Engineer: The target is the GRAM domain of human TBC1 domain family member 8B: LKFEKCFGLPEKEKLVTYYSCSYWKGRVPCQGWLYLSTNFLSFYSFLLGSEIKLIISWDEVSKLEKTS

The starting antibody Fv, numbered sequentially along each chain, is: VH: EVQLLESGGGLVQPGGSLRLSCAASGFTFSDADMSWVRQAPGKGLEWVSSIRPVGNDTYYADSVKGRFTISRDNSKNTLYLQMNSLRAEDTAVYYCARMNYEMIEGGRGDNVWGQGTTVTVSS VL: QAVLTQPASLSASPGASASLTCTLRSGIDVGFKNIYWYQQKPGSPPQYLLRYLNNVFKQQGSGVPSRFSGSKDASANAGILLISGLQSEDEADYYCMIVRNNRLVFGGGTKLTVL

Predicted structure:
Amino acid sequence: LKFEKCFGLPEKEKLVTYYSCSYWKGRVPCQGWLYLSTNFLSFYSFLLGSEIKLIISWDEVSKLEKTS
Amino acid sequence: EVQLLESGGGLVQPGGSLRLSCAASGFTFSDADMSWVRQAPGKGLEWVSSIRPVGNDTYYADSVKGRFTISRDNSKNTLYLQMNSLRAEDTAVYYCARMNYEMIEGGRGDNVWGQGTTVTVSS
Amino acid sequence: QAVLTQPASLSASPGASASLTCTLRSGIDVGFKNIYWYQQKPGSPPQYLLRYLNNVFKQQGSGVPSRFSGSKDASANAGILLISGLQSEDEADYYCMIVRNNRLVFGGGTKLTVL
């Protein structure tokens, strides 16, 4: 399954790298995959029969920092 | 219920100063992206400034940079706009807005605007 | 050259559909932008209608009727707000917006008249 189709992104969107990580919805961790691409930061998780897809544009993110 | 209430507008002479406040409730203010947007009489919407949840990430329109300062006090759930060296072209209704950049498939989120506070810069 | 271009006015009949366009400047590809739409009635603050990135990521504002929808026309490099089943209360100013390098950029607005 192609990365860009999973998130509905243009074919020109280039995947740079990806990581296994958790997204915390309140106090509930959702294990999944974080994708870094040219224009977006995207996350996919599939737990308990449910998909979680989220995205944020680099235009809307000021910077990334390590905090732990 | 998300609510934003602006205050601090008024009549001021060119070169003067005003400080706008926006009291927020109904959401976790410390996690929110906040913006000021203004609208001159009979004109469209013009972005003024934005602040990320971490107060050192601030952004300004070129027209106000160096004269206006956006800030927040998360302990008081309050957004501020310090306006210095005011000019006639700064005359507008100033809106406080909570921006929702969250993009979760099927998720909920809203952009909420206050009622506005009027700033008039006139001799 | 304006970053976002909207026609200044548009008229349509009650019950018909209106298609409001928001054209991005050459060099900014609509396919990579969240297009935000706001409605403003005289004397009132703007109200959020919806946001559209693509069919996976789109969001209706709270209380916004389903007759309001977003889309894109890639060949025209434009965001589209479609209002079907037009009602008299839909008469308002409509603004599109994008975020570019952490800066909010509004279009000039379209005045929709329902007559």

Analyst: Every structure and binding outcome here is a computational prediction, not a measurement.

Engineer: The first trial puts tyrosine in place of light Phe32, which rests against target Pro10, Lys12, Glu13 and Asn39. Does it outperform the start?

Analyst: No, predicted performance is on par, so the start remains the incumbent. The similar ring keeps those contacts except target Lys12.

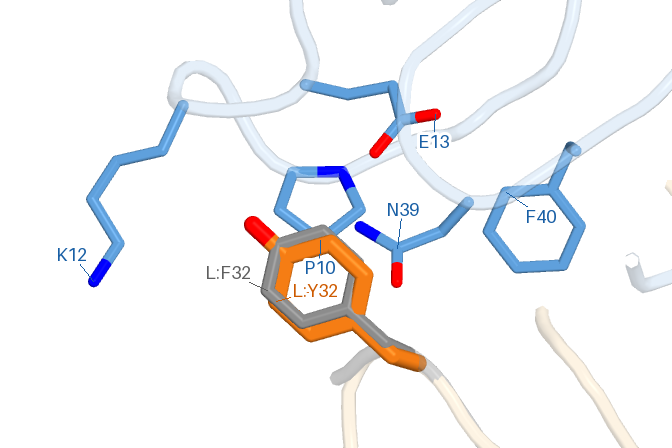
Tyrosine (orange) in place of light Phe32 (gray), with target Pro10, Lys12, Glu13, Asn39 and Phe40 (blue). The close-ups each come from a single predicted structure, whose polar contacts are dashed; the discussion ignores those that don't recur across predictions.

Engineer: If I introduce glutamate in place of heavy Gly107, a CDR-H3 residue with no stable target contact, does binding go down?

Analyst: No, predicted binding goes up, and this becomes the incumbent. The glutamate forms a salt bridge with target Lys25, and heavy Ile104 meets target Tyr23. Pairing opposite charges plausibly helps.

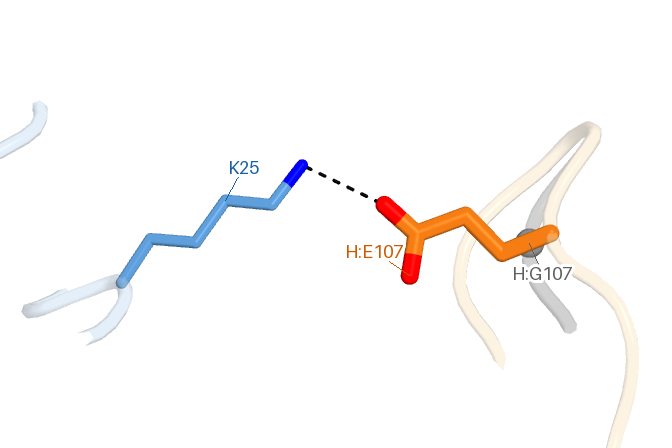
Glutamate in place of heavy Gly107, with target Lys25.

Engineer: Take isoleucine in place of heavy Glu102, proline in place of heavy Glu105 and tyrosine in place of light Phe32. Heavy Glu102 touches target Tyr23 and Leu54, while heavy Glu105 pairs backbones with target Lys53. Is binding weaker afterward?

Analyst: No, it is predicted to stay level, and the incumbent stands. Proline, lacking an amide hydrogen, loses that backbone bond. The hydrogen bond to target Tyr23 and the bridge to Lys25 also go, while heavy Asn56 gains a bond to target Glu65.

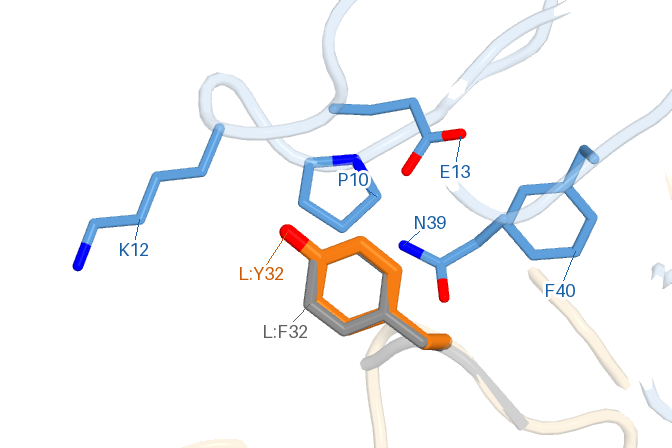
Tyrosine in place of light Phe32, with target Pro10, Glu13 and Asn39.

Engineer: Heavy Val54, in CDR-H2, only grazes target Glu65. Does tyrosine in its place damage the interface?

Analyst: No, modelled binding holds, with no change of incumbent. The ring finds no lasting partner, so its bulk probably adds little.

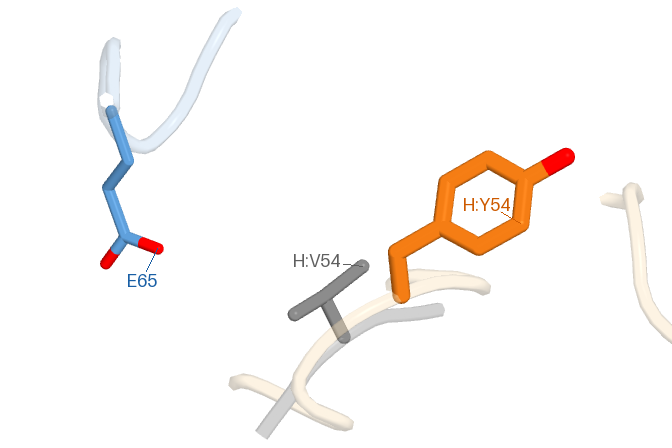
Tyrosine in place of heavy Val54, with target Glu65.

Engineer: Does valine in place of light Phe32, now against target Pro10, Glu13 and Asn39, make the antibody stick better?

Analyst: No, predicted binding stays roughly where it was, and valine is not kept. It touches target Asn39 and Phe40, suggesting this CDR-L1 position can manage without a ring.

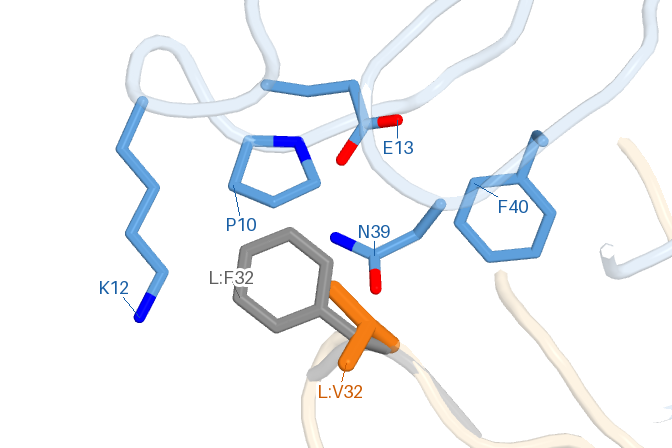
Valine in place of light Phe32, with target Pro10, Glu13, Asn39 and Phe40.

Engineer: Consider isoleucine in place of heavy Met103, threonine in place of light Val56 and tyrosine in place of light Phe32. The methionine pairs backbones with target Ile55, and the valine leans on target Phe7. Does this beat the incumbent?

Analyst: No, it is predicted to underperform and is set aside. Isoleucine and tyrosine preserve their positions' contacts, while polar threonine only brushes target Phe7. Looser packing there may contribute, but no replacement is isolated.

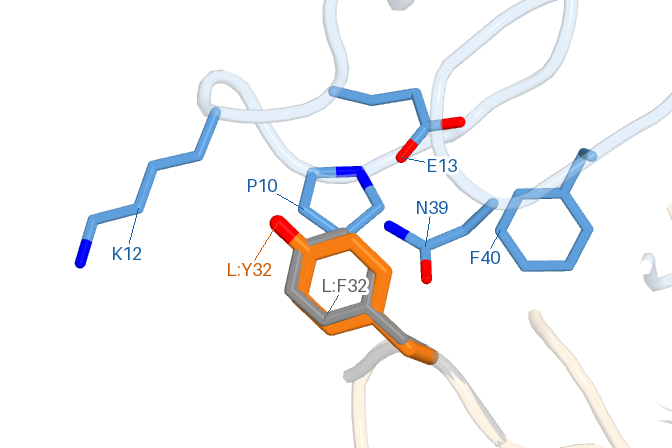
Tyrosine in place of light Phe32, near target Pro10, Glu13 and Asn39.

Engineer: Heavy Arg52 hydrogen-bonds to the backbone of target Glu60 and touches target Ser62. With lysine in its place, plus tyrosine in place of light Phe32, does binding drop?

Analyst: No, computed binding rises, and both replacements enter the incumbent. Each keeps its predecessor's contacts, so these leave the gain unexplained.

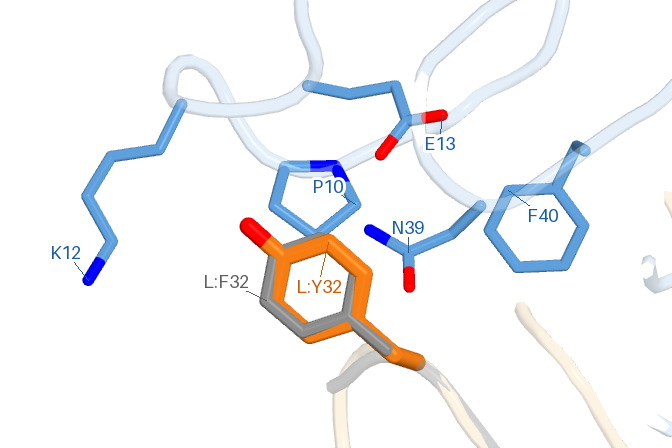
Tyrosine in place of light Phe32, beside target Pro10, Glu13 and Asn39.

Engineer: Next come tyrosine in place of heavy Lys52, isoleucine in place of heavy Glu102 and asparagine in place of heavy Met103. On the target, the lysine contacts Glu60 and Ser62, the glutamate Tyr23, Leu54 and Ile56, and the methionine Ile55. Is binding reduced?

Analyst: No, it is predicted to go up slightly, and all three join the incumbent. Tyrosine lies against target Ser62, isoleucine against target Leu54, and asparagine retains the backbone bond to target Ile55. The old side chains' hydrogen bonds go, but heavy Tyr59 gains one to target Ser62, and heavy Val54 meets target Lys63 and Glu65. A snugger CDR-H2 may help, though the credit belongs to the set.

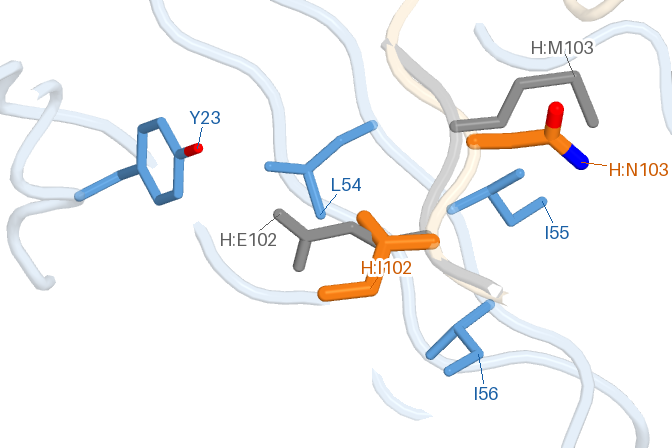
Isoleucine and asparagine in place of heavy Glu102 and Met103, with target Tyr23, Leu54, Ile55 and Ile56.

Engineer: Heavy Glu105 bonds to the backbone of target Lys53 but sits near the like-charged target Glu51. Heavy Glu107 now has no steady partner. Do proline in place of the former and glycine in place of the latter harm the interface?

Analyst: Yes, predicted binding suffers slightly, so both glutamates stay. The backbone bond disappears, and heavy Ile104 leaves target Leu54. That may outweigh any relief from charge repulsion.

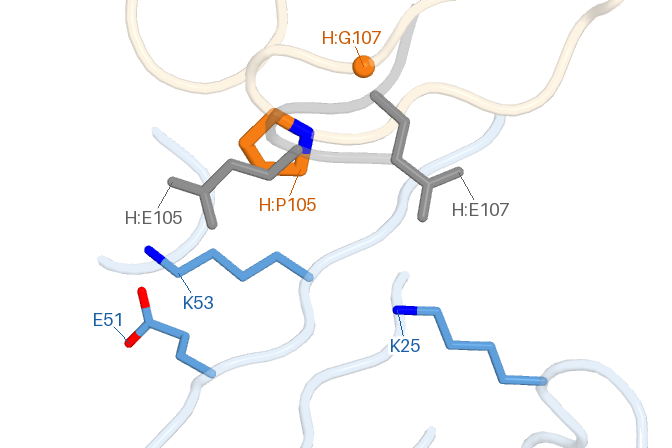
Proline and glycine in place of heavy Glu105 and Glu107, with target Lys25, Glu51 and Lys53.

Engineer: Take leucine in place of both heavy Val54 and light Gly31, with glutamine in place of light Phe57. The valine touches target Lys63 and Glu65, the glycine skims target Pro10, and the phenylalanine nestles among target Phe7, Lys53, Leu54 and Ile55. Does the antibody hold on better?

Analyst: No, modelled binding worsens, and the incumbent stays. Both leucines pack against those same neighbors, but glutamine keeps only target Ile55. Heavy Tyr101 loses target Ile56 and Glu60, and heavy Asn103 loses its backbone bond. The missing ring is a plausible cause, though this trial cannot separate the three.

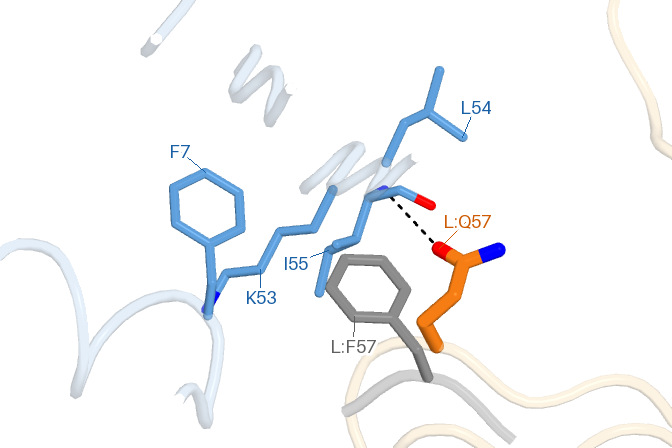
Glutamine in place of light Phe57, with target Phe7, Lys53, Leu54 and Ile55.

Engineer: Heavy Tyr52 rests on target Ser62, and heavy Glu105 on target Lys53. Does arginine in place of that tyrosine, with proline in place of that glutamate, outperform the incumbent?

Analyst: No, the pair underperforms in the prediction and is dropped. Arginine shifts to target Val61, and heavy Asp57 and Tyr59 lose their hydrogen bonds to target Ser62. Proline again forfeits the backbone bond. Either disturbance could matter.

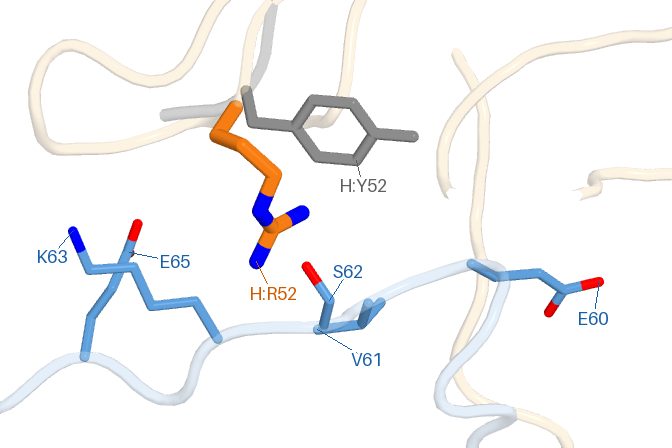
Arginine in place of heavy Tyr52, with target Glu60, Val61, Ser62 and Lys63.

Engineer: Heavy Tyr59 hydrogen-bonds to target Ser62, and light Val56 touches target Phe7. If I put arginine in place of the first and tyrosine in place of the second, does binding go down?

Analyst: Yes, predicted binding dips slightly, so neither is kept. The new tyrosine covers target Phe7 and Gly8, but arginine scarcely reaches target Ser62, and heavy Asp57 loses its salt bridge to target Lys63. Those polar losses may outweigh the added packing.

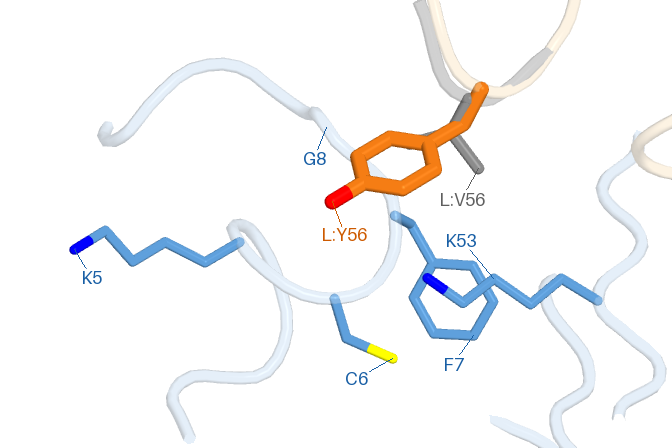
Tyrosine in place of light Val56, with target Phe7 and Gly8.

Engineer: Now take isoleucine in place of heavy Asn103, alanine in place of light Gly31 and leucine in place of light Val56. They adjoin target Ile55, Pro10 and Phe7, respectively. Does binding fall?

Analyst: No, computed binding stays level, leaving the incumbent unchanged. All three keep their contacts. The bond to target Ile55 uses backbone atoms, which probably explains why it survives.

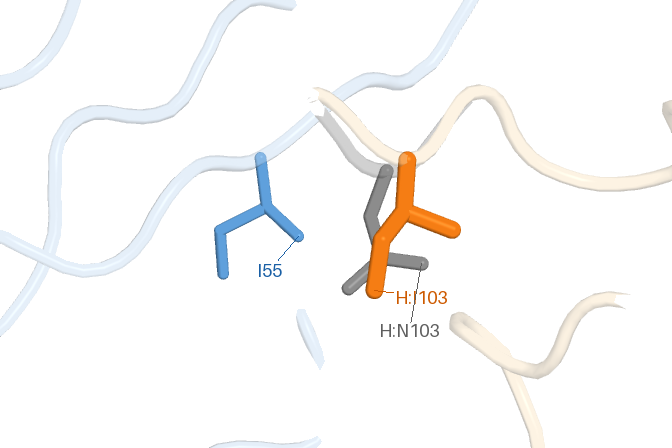
Isoleucine in place of heavy Asn103, with target Ile55.

Engineer: Do lysine in place of heavy Tyr52, beside target Ser62, and serine in place of heavy Glu105, bonded to target Lys53, damage the interface?

Analyst: No, binding is expected to hold, and the incumbent remains. Serine keeps the backbone bond without the negative charge. Lysine bonds to the backbone of target Glu60, perhaps offsetting contacts lost by heavy Val54 and Tyr59.

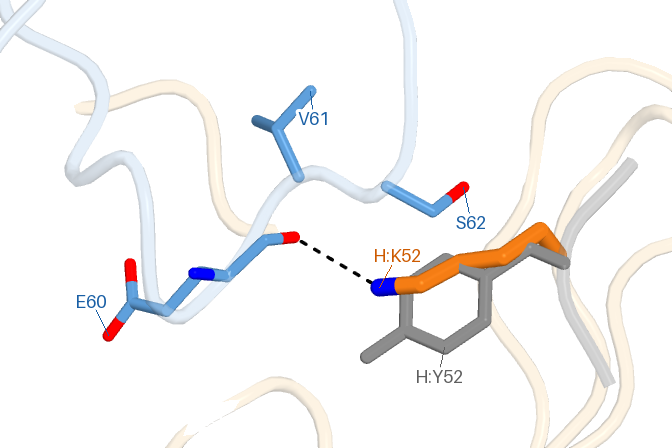
Lysine in place of heavy Tyr52, with target Glu60, Val61 and Ser62.

Engineer: Light Phe57, in CDR-L2, contacts target Phe7, Lys53, Leu54 and Ile55. Does leucine in its place improve binding?

Analyst: No, predicted binding is far worse, so phenylalanine stays. Leucine reaches only target Ile55. CDR-H3 also rearranges, with heavy Tyr101 losing its packing and heavy Asn103 its backbone bond. Hydrophobicity alone seems insufficient: the broad ring probably helps seat both chains.

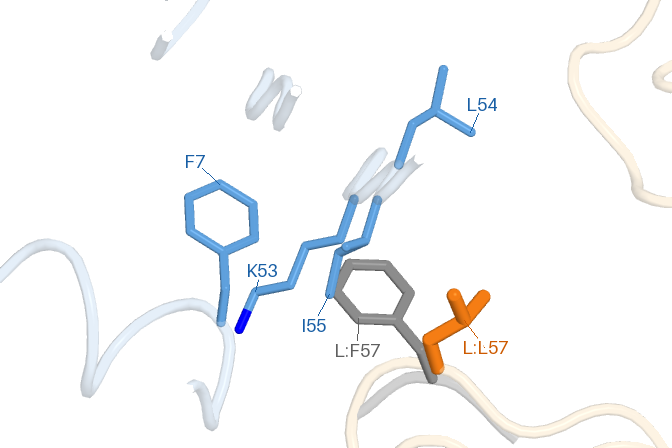
Leucine in place of light Phe57, with target Phe7, Lys53, Leu54 and Ile55.

Engineer: Consider phenylalanine in place of heavy Asn103, alanine in place of light Gly31 and threonine in place of light Val56, again beside target Ile55, Pro10 and Phe7. Does this outperform the incumbent?

Analyst: No, it is predicted to be on par and is not adopted. Phenylalanine keeps the backbone bond, while alanine and threonine make only glancing contacts. Threonine is tolerated here, which cautions against blaming it alone for the earlier decline.

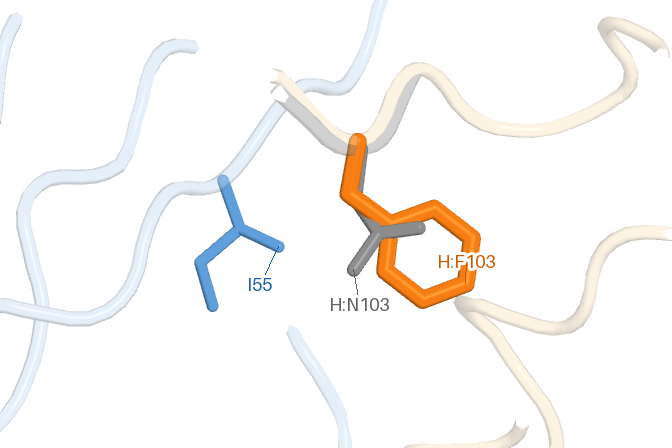
Phenylalanine in place of heavy Asn103, with target Ile55.

Engineer: Which design is best overall?

Analyst: The eighth trial's design, predicted to bind far better than the start, carries heavy Tyr52, Ile102, Asn103 and Glu107 with light Tyr32: VH: EVQLLESGGGLVQPGGSLRLSCAASGFTFSDADMSWVRQAPGKGLEWVSSIYPVGNDTYYADSVKGRFTISRDNSKNTLYLQMNSLRAEDTAVYYCARMNYINIEGERGDNVWGQGTTVTVSS VL: QAVLTQPASLSASPGASASLTCTLRSGIDVGYKNIYWYQQKPGSPPQYLLRYLNNVFKQQGSGVPSRFSGSKDASANAGILLISGLQSEDEADYYCMIVRNNRLVFGGGTKLTVL

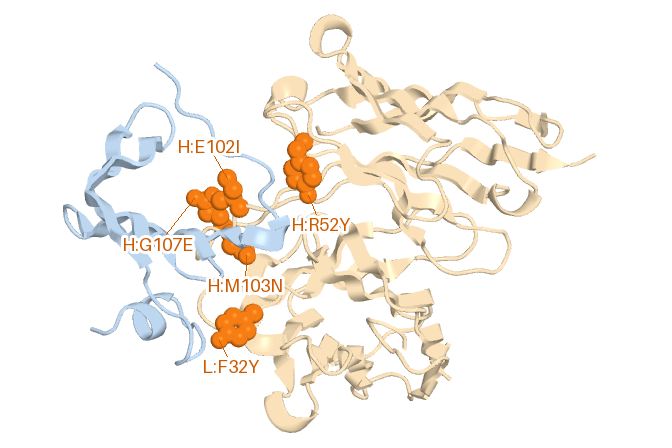
The final complex, with the target pale blue, the antibody pale orange and side chains that differ from the start as orange spheres.

Engineer: What does this target want from a binder?

Analyst: The predictions most clearly favor keeping light Phe57 against target Phe7 and the Lys53 to Ile55 strand. CDR-H3 follows that strand with backbone bonds from heavy positions 103 and 105, and hydrophobic packing from heavy Tyr101, Ile102 and Ile104. Heavy 103 accepts varied side chains. Glutamate is favored over glycine at heavy 107, although its salt bridge does not persist.

Around target Ser62 and Lys63, the favored designs carry tyrosine or lysine at heavy 52, with heavy Asp57 and Tyr59 as polar partners. Light Lys33, Asn34 and Tyr36 meet target Asp59 and Glu60, though no trial varies them.

Above all, the predictions argue against losing the ring at light 57. More tentatively, since they appear as replacements only in combinations, they disfavor arginine at heavy 52 or 59 and proline at heavy 105.